# Side-chain swaps in a nanobody designed against AlgR

The target was AlgR, a bacterial two-component response regulator of the LytT family.

Target sequence: MDKVTQRQQIAAKTYRGVELIPTENIYYFLADQKYVSVRHKNGSVLIDETLKELEQEFGNRFIRIHRNALISLDYLDGLELVSAGQYQVRCREIDERLAVSRRHLPTLRNKIFHL

Starting nanobody: QVQLQESGGGLVMTGGSLRLSCAVSGRTEDVGLMAWFRQAPGKEREFVSGMDRNGIVTYSADSVKDRFTISRDKTKNTVYLQMNSLKPEDTAVYYCAARSDSDFWNLLKPSGKNYWGQGTQVTVSS

Modelled complex:
Amino acid sequence: MDKVTQRQQIAAKTYRGVELIPTENIYYFLADQKYVSVRHKNGSVLIDETLKELEQEFGNRFIRIHRNALISLDYLDGLELVSAGQYQVRCREIDERLAVSRRHLPTLRNKIFHL
Amino acid sequence: QVQLQESGGGLVMTGGSLRLSCAVSGRTEDVGLMAWFRQAPGKEREFVSGMDRNGIVTYSADSVKDRFTISRDKTKNTVYLQMNSLKPEDTAVYYCAARSDSDFWNLLKPSGKNYWGQGTQVTVSS
């Protein structure tokens, strides 16, 4: 079976049950301590998966920009210089900005220019 | 268990700049989100700018977008708000807020679960 084995939805546990988040609606993942925040079109939820696991599964659709952050290539809208040597990314449809670490900047820049 | 102390407020002319500081002490490992709010006389406290624990994601209200920048000094447990191109409508008491919640979306809505500082007055004259 060579079809894409990536989930089409990510399940997030809530106190009322389970919220299913279509992966096409996800802007970015942000790791904080023991949880990962999934930012999507209708807000955000927490999941107990790791960025390493998410990167392995979704590496064709998300790119690492910081030790603690993956951003959707579909919603990546730009790379901005904030100050000397400090960059951030813009994400379509939302107004927050995400810092790009010095370590991850070369890979991100290369990906952007090869579209 | 978290203490917040703002400083750096004052009187400034329209078009001027100020840098606010928020010193964070106590159980700082429990802080997931940091933000600045402000309250003008007779108005509700409103969100200004916020960031996650590691300073990776930042968001600012539309009214201050591109004029105010939130940042942190990792070595000093201090959060900053750089305010440029100040306008009279920016006049308010500015509050630093902290929350244990890591869900960034919750920063956009004032919640009763924030730790708050005492506030620092910013006055922008014409």
């Amino acid at each position: 079976m060579d079809k894409v084995t990536q989930r089409q939805q990510i399940a997030a546990k809530t106190y009322r049950g389970v919220e299913l988040i279509p992966t096409e609606n996800i802007y970015y993942f942000l790791a904080d301590q023991k949880y990962v925040s999934v930012r999507h079109k209708n807000g955000s939820v927490l999941i107990d998966e790791t960025l390493k696991e998410l990167e392995q599964e979704f590496g064709n659709r998300f790119i690492r920009i910081h030790r603690n952050a993956l951003i959707s290539l579909d919603y990546l809208d730009g790379l901005e210089l904030v100050s000397a040597g400090q960059y951030q990314v813009r994400c379509r449809e939302i107004d927050e900005r995400l810092a790009v670490s010095r370590r991850h900047l070369p890979t991100l820049r290369n990906k952007i220019f090869h579209l | 268990q978290v203490q917040l102390q703002e400083s750096g407020g004052g009187l400034v002319m329209t078009g001027g700049s100020l840098r606010l500081s928020c010193a964070v002490s106590g159980r700082t490992e429990d802080v997931g989100l940091m933000a600045w709010f402000r309250q003008a006389p007779g108005k509700e406290r409103e969100f200004v700018s916020g960031m996650d624990r590691n300073g990776i994601v930042t968001y600012s209200a539309d009214s201050v977008k591109d004029r105010f920048t939130i940042s942190r000094d990792k070595t000093k447990n201090t959060v900053y708000l750089q305010m440029n191109s100040l306008k009279p409508e920016d006049t308010a008491v500015y509050y630093c807020a902290a929350r244990s919640d890591s869900d960034f979306w919750n920063l956009l809505k004032p919640s009763g679960k924030n730790y708050w500082g005492q506030g620092t007055q910013v006055t922008v004259s014409s």

The site lay across several target strands and their loops. Tyr28, Leu30 and Leu98 offered nonpolar surface near His66, while Asp32, Asp95 and Glu96 supplied negative charge. The starting nanobody's CDR2 made backbone hydrogen bonds with target Arg97 and Ala99, and its CDR3 reached toward Arg39, Gly43 and Ser44. Numbering runs sequentially along each chain, without an antibody scheme.

All structures and effects on binding were computed rather than measured, and are presumably reasonable guesses. Every swap was made in the nanobody, and each mutant was compared with the template, the best design up to that point.

## 1. Y59W + D103G

Binding with Y59W + D103G was predicted to hold. In CDR2, Tyr59 had rested against target Asp95 and Glu96, whereas tryptophan kept only Glu96. In CDR3, glycine gave up Asp103's contact with target Ser44, and nearby Trp105 left target Arg39. These contacts appeared dispensable here, but the template was unchanged.

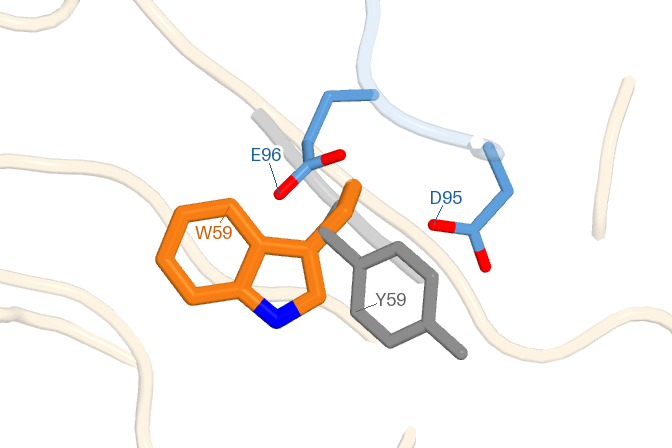
Y59W beside target Asp95 and Glu96, with the old side chain in gray, the new one in orange and target residues in blue. Dashes in these pictures mark polar contacts in a single prediction; some don't hold up in repeat predictions, and the text doesn't count them.

## 2. G32R + W105Q

After G32R + W105Q, computed binding improved. The nanobody's Gly32, in CDR1, had only grazed the target's Asp32, but arginine formed a salt bridge with it. Glutamine at 105 merely brushed target Arg39, Asn42 and Gly43, replacing tryptophan's firmer contact with Arg39 and Gly43. Framework Asp62 also ceased to lie near the like-charged target Asp95. The salt bridge was a plausible cause, although neither swap was tested alone. This mutant became the template.

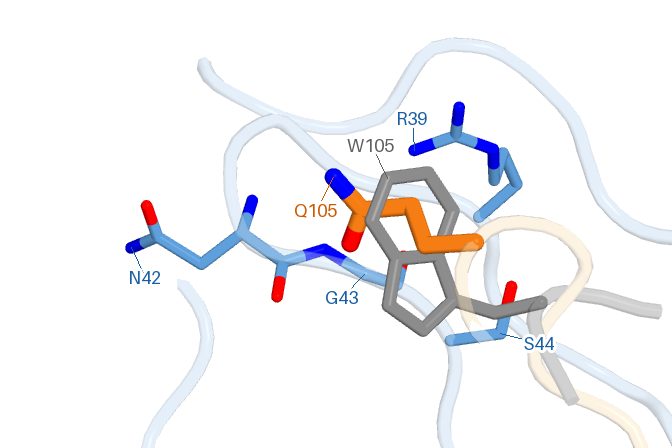
W105Q beside target Arg39, Asn42, Gly43 and Ser44.

## 3. I56G + D103Q

It seemed from the prediction that I56G + D103Q left affinity far lower. No reliable complex emerged. In CDR2, Ile56 had nestled against target Leu30, His66 and Asn68, its backbone bonded to Ala99, while Asp103 had touched target Gly43 and Ser44. Glycine may have emptied a nonpolar contact and loosened the loop, but glutamine could have shared the blame.

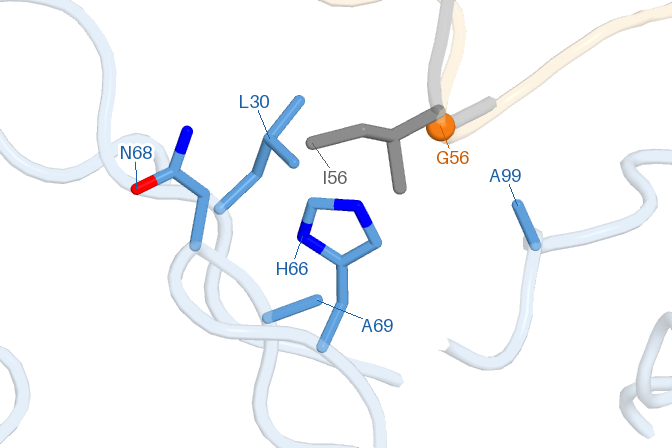
I56G laid onto the template's pose, with target Leu30, His66, Asn68, Ala69 and Ala99.

## 4. I56V

For I56V, the predicted outcome was essentially no change in affinity. Valine, one carbon shorter, lost target Asn68 but retained Leu30, His66 and the backbone bond to Ala99. The nanobody's Thr58 gained a hydrogen bond to target Gln88. A smaller branched, nonpolar residue apparently sufficed, though the template kept isoleucine.

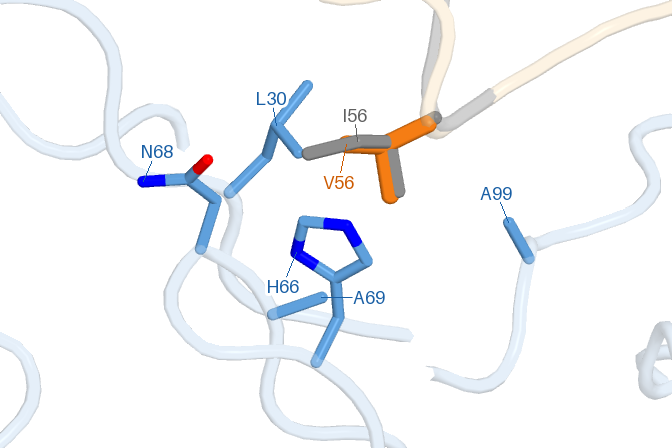
I56V among target Leu30, His66, Asn68, Ala69 and Ala99.

## 5. D52S + I56F

Binding with D52S + I56F was predicted to worsen sharply, and the nanobody could not be placed with confidence. Asp52, in CDR2, had leaned on target Leu30, as had Ile56. A rigid aromatic ring may have crowded the space between Leu30 and His66, or serine may have supported the loop less well.

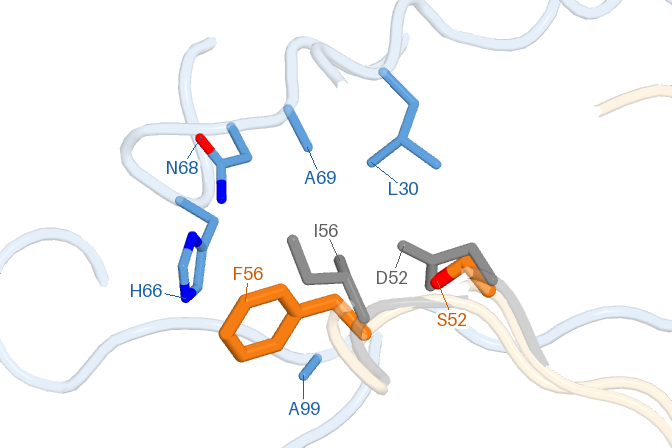
I56F and D52S, with target Leu30, His66, Asn68, Ala69 and Ala99.

## 6. S102P

After S102P, computed binding was greatly reduced, with no dependable pose. Ser102, in CDR3, had lain against target Leu46. Proline restricts backbone angles and lacks an amide hydrogen, so it may have distorted the loop.

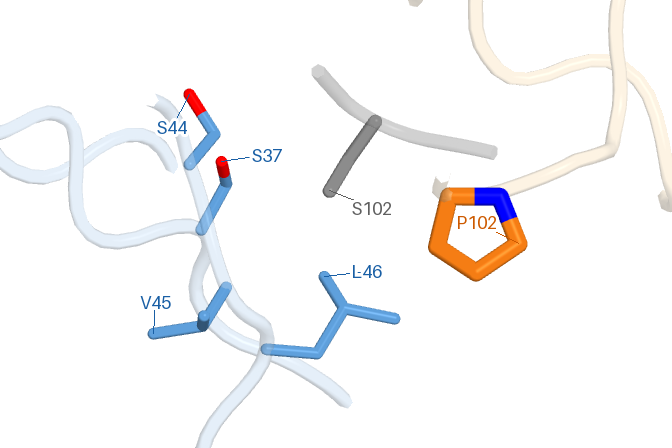
S102P laid onto the template's pose, with target Ser37, Ser44, Val45 and Leu46.

## 7. R32Q + V57E

The prediction suggested that R32Q + V57E left affinity far lower, and it offered no convincing complex. Glutamine removed the charge that had paired with target Asp32. Val57, in CDR2, had sat among target Tyr28, Leu30, Glu96 and Leu98, so glutamate would bring an acid into largely nonpolar surroundings beside another acid. Either swap could have been costly.

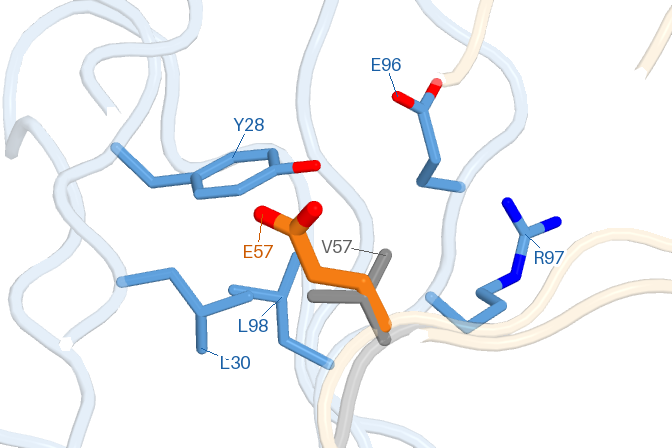
V57E laid onto the template's pose, with target Tyr28, Leu30, Glu96, Arg97 and Leu98.

## 8. Y59R

For Y59R, the predicted outcome was a gain of affinity. Arginine preserved tyrosine's contacts with target Asp95 and Glu96 and added a salt bridge to Asp95. Its long, positive side chain evidently suited this acidic loop, even though the nanobody's Asp62 again approached Asp95. This mutant became the template, in which Asp103 and Gln105 also hydrogen-bonded to the target backbone at Ser44 and Gly43, respectively.

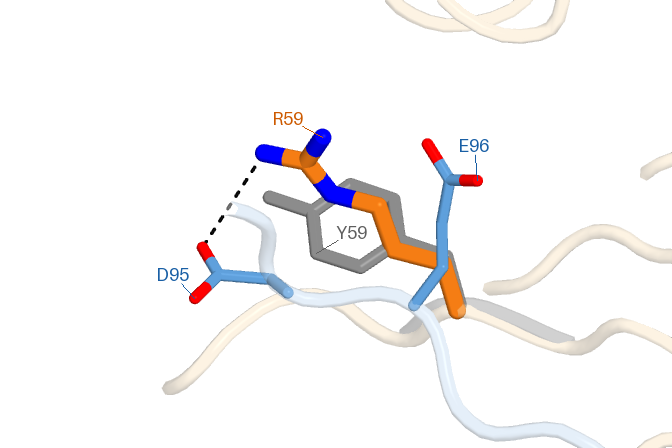
Y59R beside target Asp95 and Glu96.

## 9. V57L

Binding with V57L was predicted to worsen greatly. Leucine touched target Tyr28, Leu30, Glu96 and Leu98 just as valine had, so local contacts did not explain the loss. In CDR3, however, Asp103 left target Gly43, and the hydrogen bonds to the Gly43 and Ser44 backbone disappeared. The longer side chain may have shifted how the whole nanobody sat.

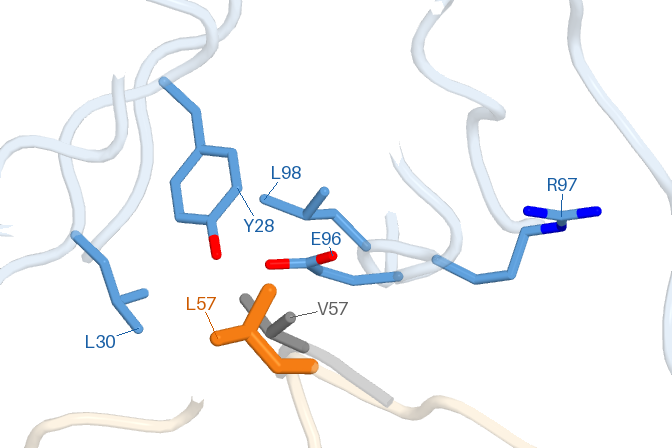
V57L among target Tyr28, Leu30, Glu96, Arg97 and Leu98.

## 10. V57Y + D103T

After V57Y + D103T, computed binding fell steeply, and the pose became uncertain. Tyrosine was probably too large for a space near target Leu30 and Leu98 that had not tolerated leucine. Threonine, however, also replaced the carboxylate of a residue bonded to the backbone of target Ser44, so the cause was not isolated.

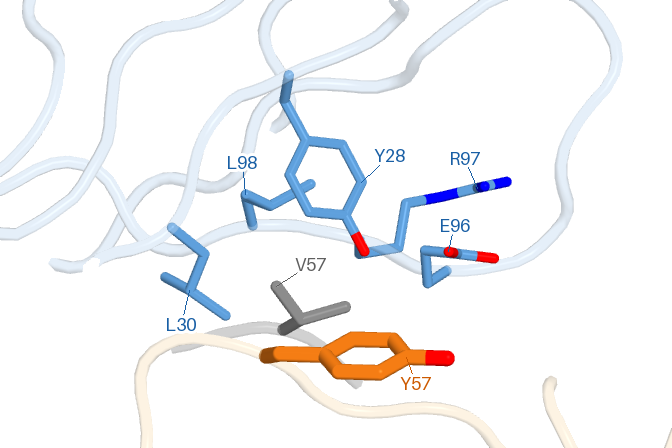
V57Y among target Tyr28, Leu30, Glu96, Arg97 and Leu98.

## 11. T58E + F104H

It seemed from the prediction that T58E + F104H left affinity lower. In CDR2, glutamate kept Thr58's backbone bond to target Arg97 and added a hydrogen bond to Gln88. In CDR3, Phe104 had pressed against target Glu96, whereas the more polar histidine only skimmed it and its surroundings. Gln105 also lost its bond to target Gly43. Looser CDR3 contact may have outweighed the added bond.

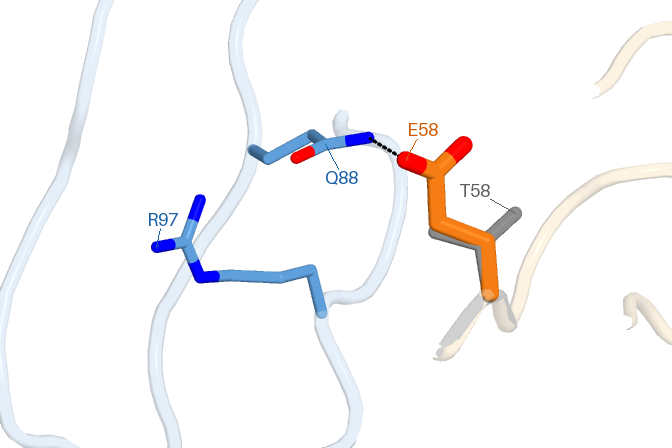
T58E beside target Gln88 and Arg97.

## 12. R53K

For R53K, the predicted outcome was a loss of affinity. Lysine kept this CDR2 position's salt bridge to target Asp32 but not arginine's close packing. Although the nanobody's Arg32 gained a hydrogen bond to target Gln33, Asp103 lost its Gly43 contact and Ser44 bond, and Phe104 left target Glu96. Charge alone appeared insufficient, perhaps because arginine's broad, flat tip steadied the pose.

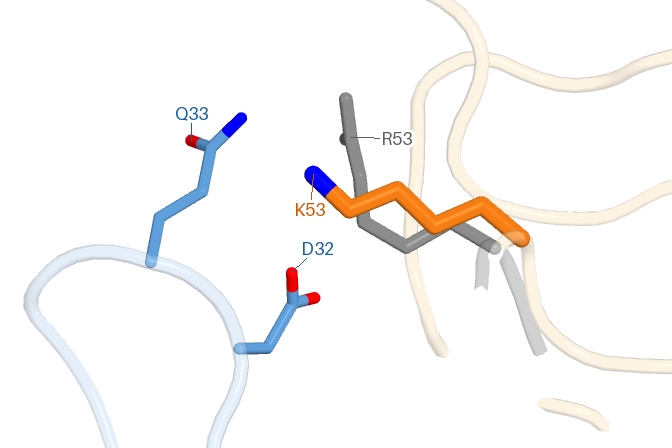
R53K beside target Asp32 and Gln33.

## 13. T58H

Binding with T58H was predicted to worsen severely, with no trustworthy placement. Thr58 had bonded to target Arg97 through its backbone, which histidine could in principle also do, so the contacts gave no direct explanation. Threonine favors an extended backbone, and a ring may have fitted the strand pairing less well than either it or flexible glutamate.

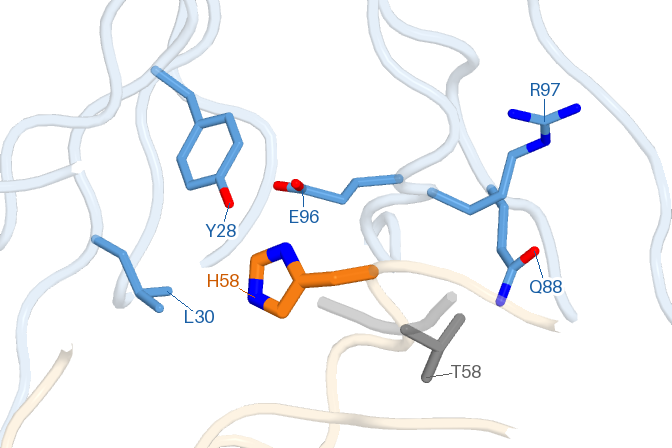
T58H laid onto the template's pose, with target Tyr28, Leu30, Gln88, Glu96 and Arg97.

## 14. I56V + D103A

After I56V + D103A, computed binding was much reduced. Valine again lost only target Asn68, while alanine scarcely reached target Ser44 and made no hydrogen bond there. The nanobody's Arg32 bonded to target Gln33, but Arg53 lost its salt bridge and Gln105 its bond to target Gly43.

Because I56V had been neutral in an earlier template, D103A was the likelier cause. Glycine at 103 had been tolerated alongside Y59W, but that was before the Ser44 bond appeared, so the value of aspartate probably depended on context.

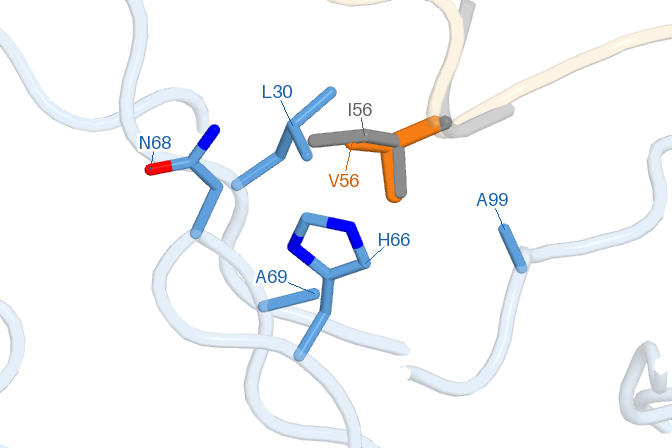
I56V among target Leu30, His66, Asn68, Ala69 and Ala99.

## 15. I56D + R59K

The prediction suggested that I56D + R59K left affinity far lower. Lysine reproduced Arg59's contacts, including the salt bridge to target Asp95. Aspartate kept the backbone bond to target Ala99 and hydrogen-bonded to Asn68, but abandoned Leu30 and His66. Trading nonpolar packing for a charge was the likelier cause, although lysine was not tested alone.

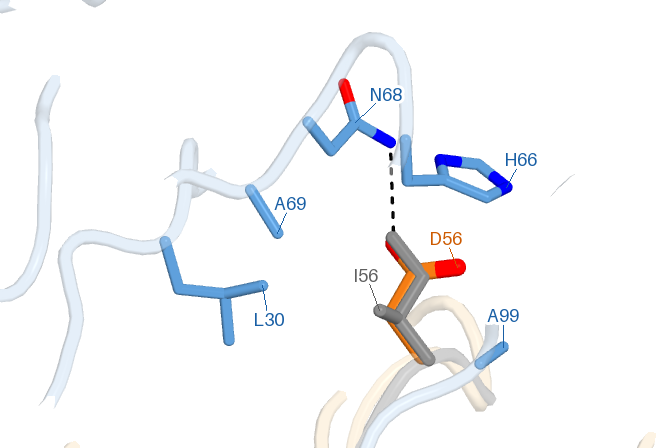
I56D among target Leu30, His66, Asn68, Ala69 and Ala99.

## 16. S102Y

For S102Y, the predicted outcome was little or no change in affinity. Tyrosine retained serine's contact with target Leu46 and extended to target Asp32. The nanobody's Arg32 gained a bond to target Gln33, while Asp103 left target Gly43. This tolerance of bulk suggested that proline's difficulty had lain in the backbone. The template kept serine.

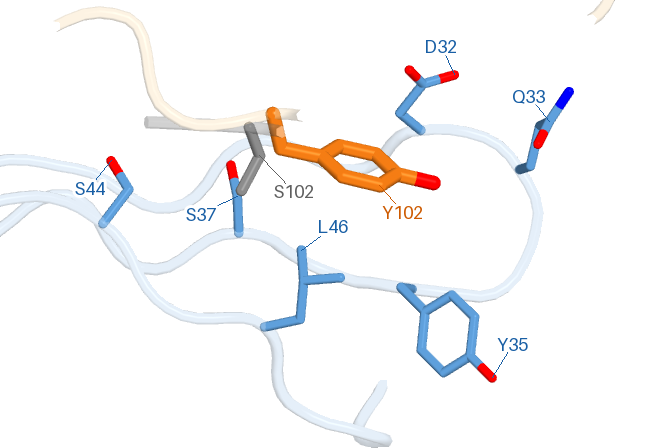
S102Y among target Asp32, Gln33, Tyr35, Ser37, Ser44 and Leu46.

## 17. R53H

Binding with R53H was predicted to worsen. Histidine, shorter and mostly uncharged, made only glancing contact with target Asp32 and no salt bridge. As with lysine, Asp103 lost its contact with target Gly43 and its bond to Ser44, suggesting again that Arg53 helped to position the wider interface.

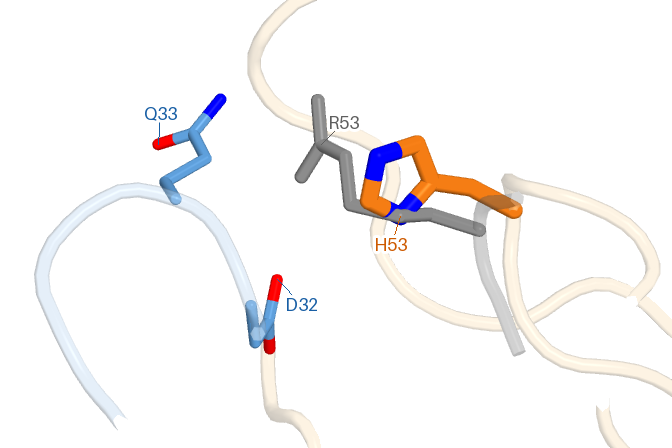
R53H beside target Asp32 and Gln33.

## What the predictions favored

The best design was mutant 8, carrying G32R + Y59R + W105Q. Its modelled interface was confident, and its predicted binding was far better than that of the starting nanobody.

Final nanobody: QVQLQESGGGLVMTGGSLRLSCAVSGRTEDVRLMAWFRQAPGKEREFVSGMDRNGIVTRSADSVKDRFTISRDKTKNTVYLQMNSLKPEDTAVYYCAARSDSDFQNLLKPSGKNYWGQGTQVTVSS

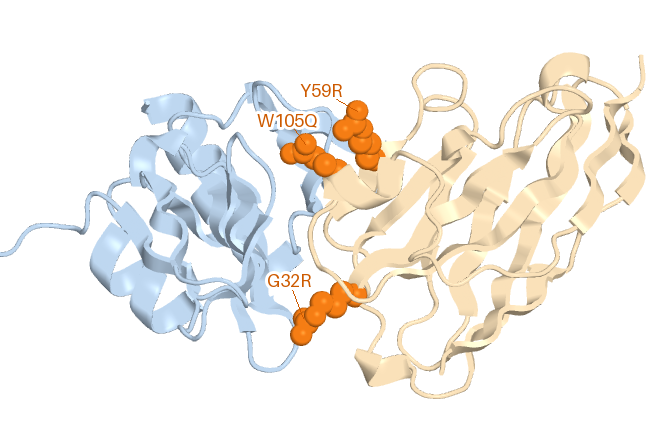
The whole final complex, with the target in pale blue, the nanobody in pale orange and side chains that differ from the start as orange spheres.

The predictions favored a closely fitted CDR2, with its backbone paired to target Arg97 and Ala99. Position 56 suited isoleucine, or valine in the template where it was tested alone, against target Leu30 and His66. Position 57 suited valine, with even leucine poorly tolerated, and threonine was preferred at 58.

Around this core, they favored arginine facing the target's acids, at nanobody positions 32 and 53 for Asp32 and at 59 for Asp95. In CDR3, the preferred arrangement had Asp103 bonded to target Ser44, Phe104 against Glu96, and Gln105 bonded to Arg39 and Gly43, although none of these positions was varied alone. Position 102 accepted serine or tyrosine.

The clearest swaps to avoid were leucine at 57, histidine at 58, proline at 102, and lysine or histidine at 53. On the weaker evidence of paired swaps, the predictions also disfavored acids or aromatic rings at 56 and 57, glycine at 56, and replacement of Asp103 once it had bonded to the target backbone.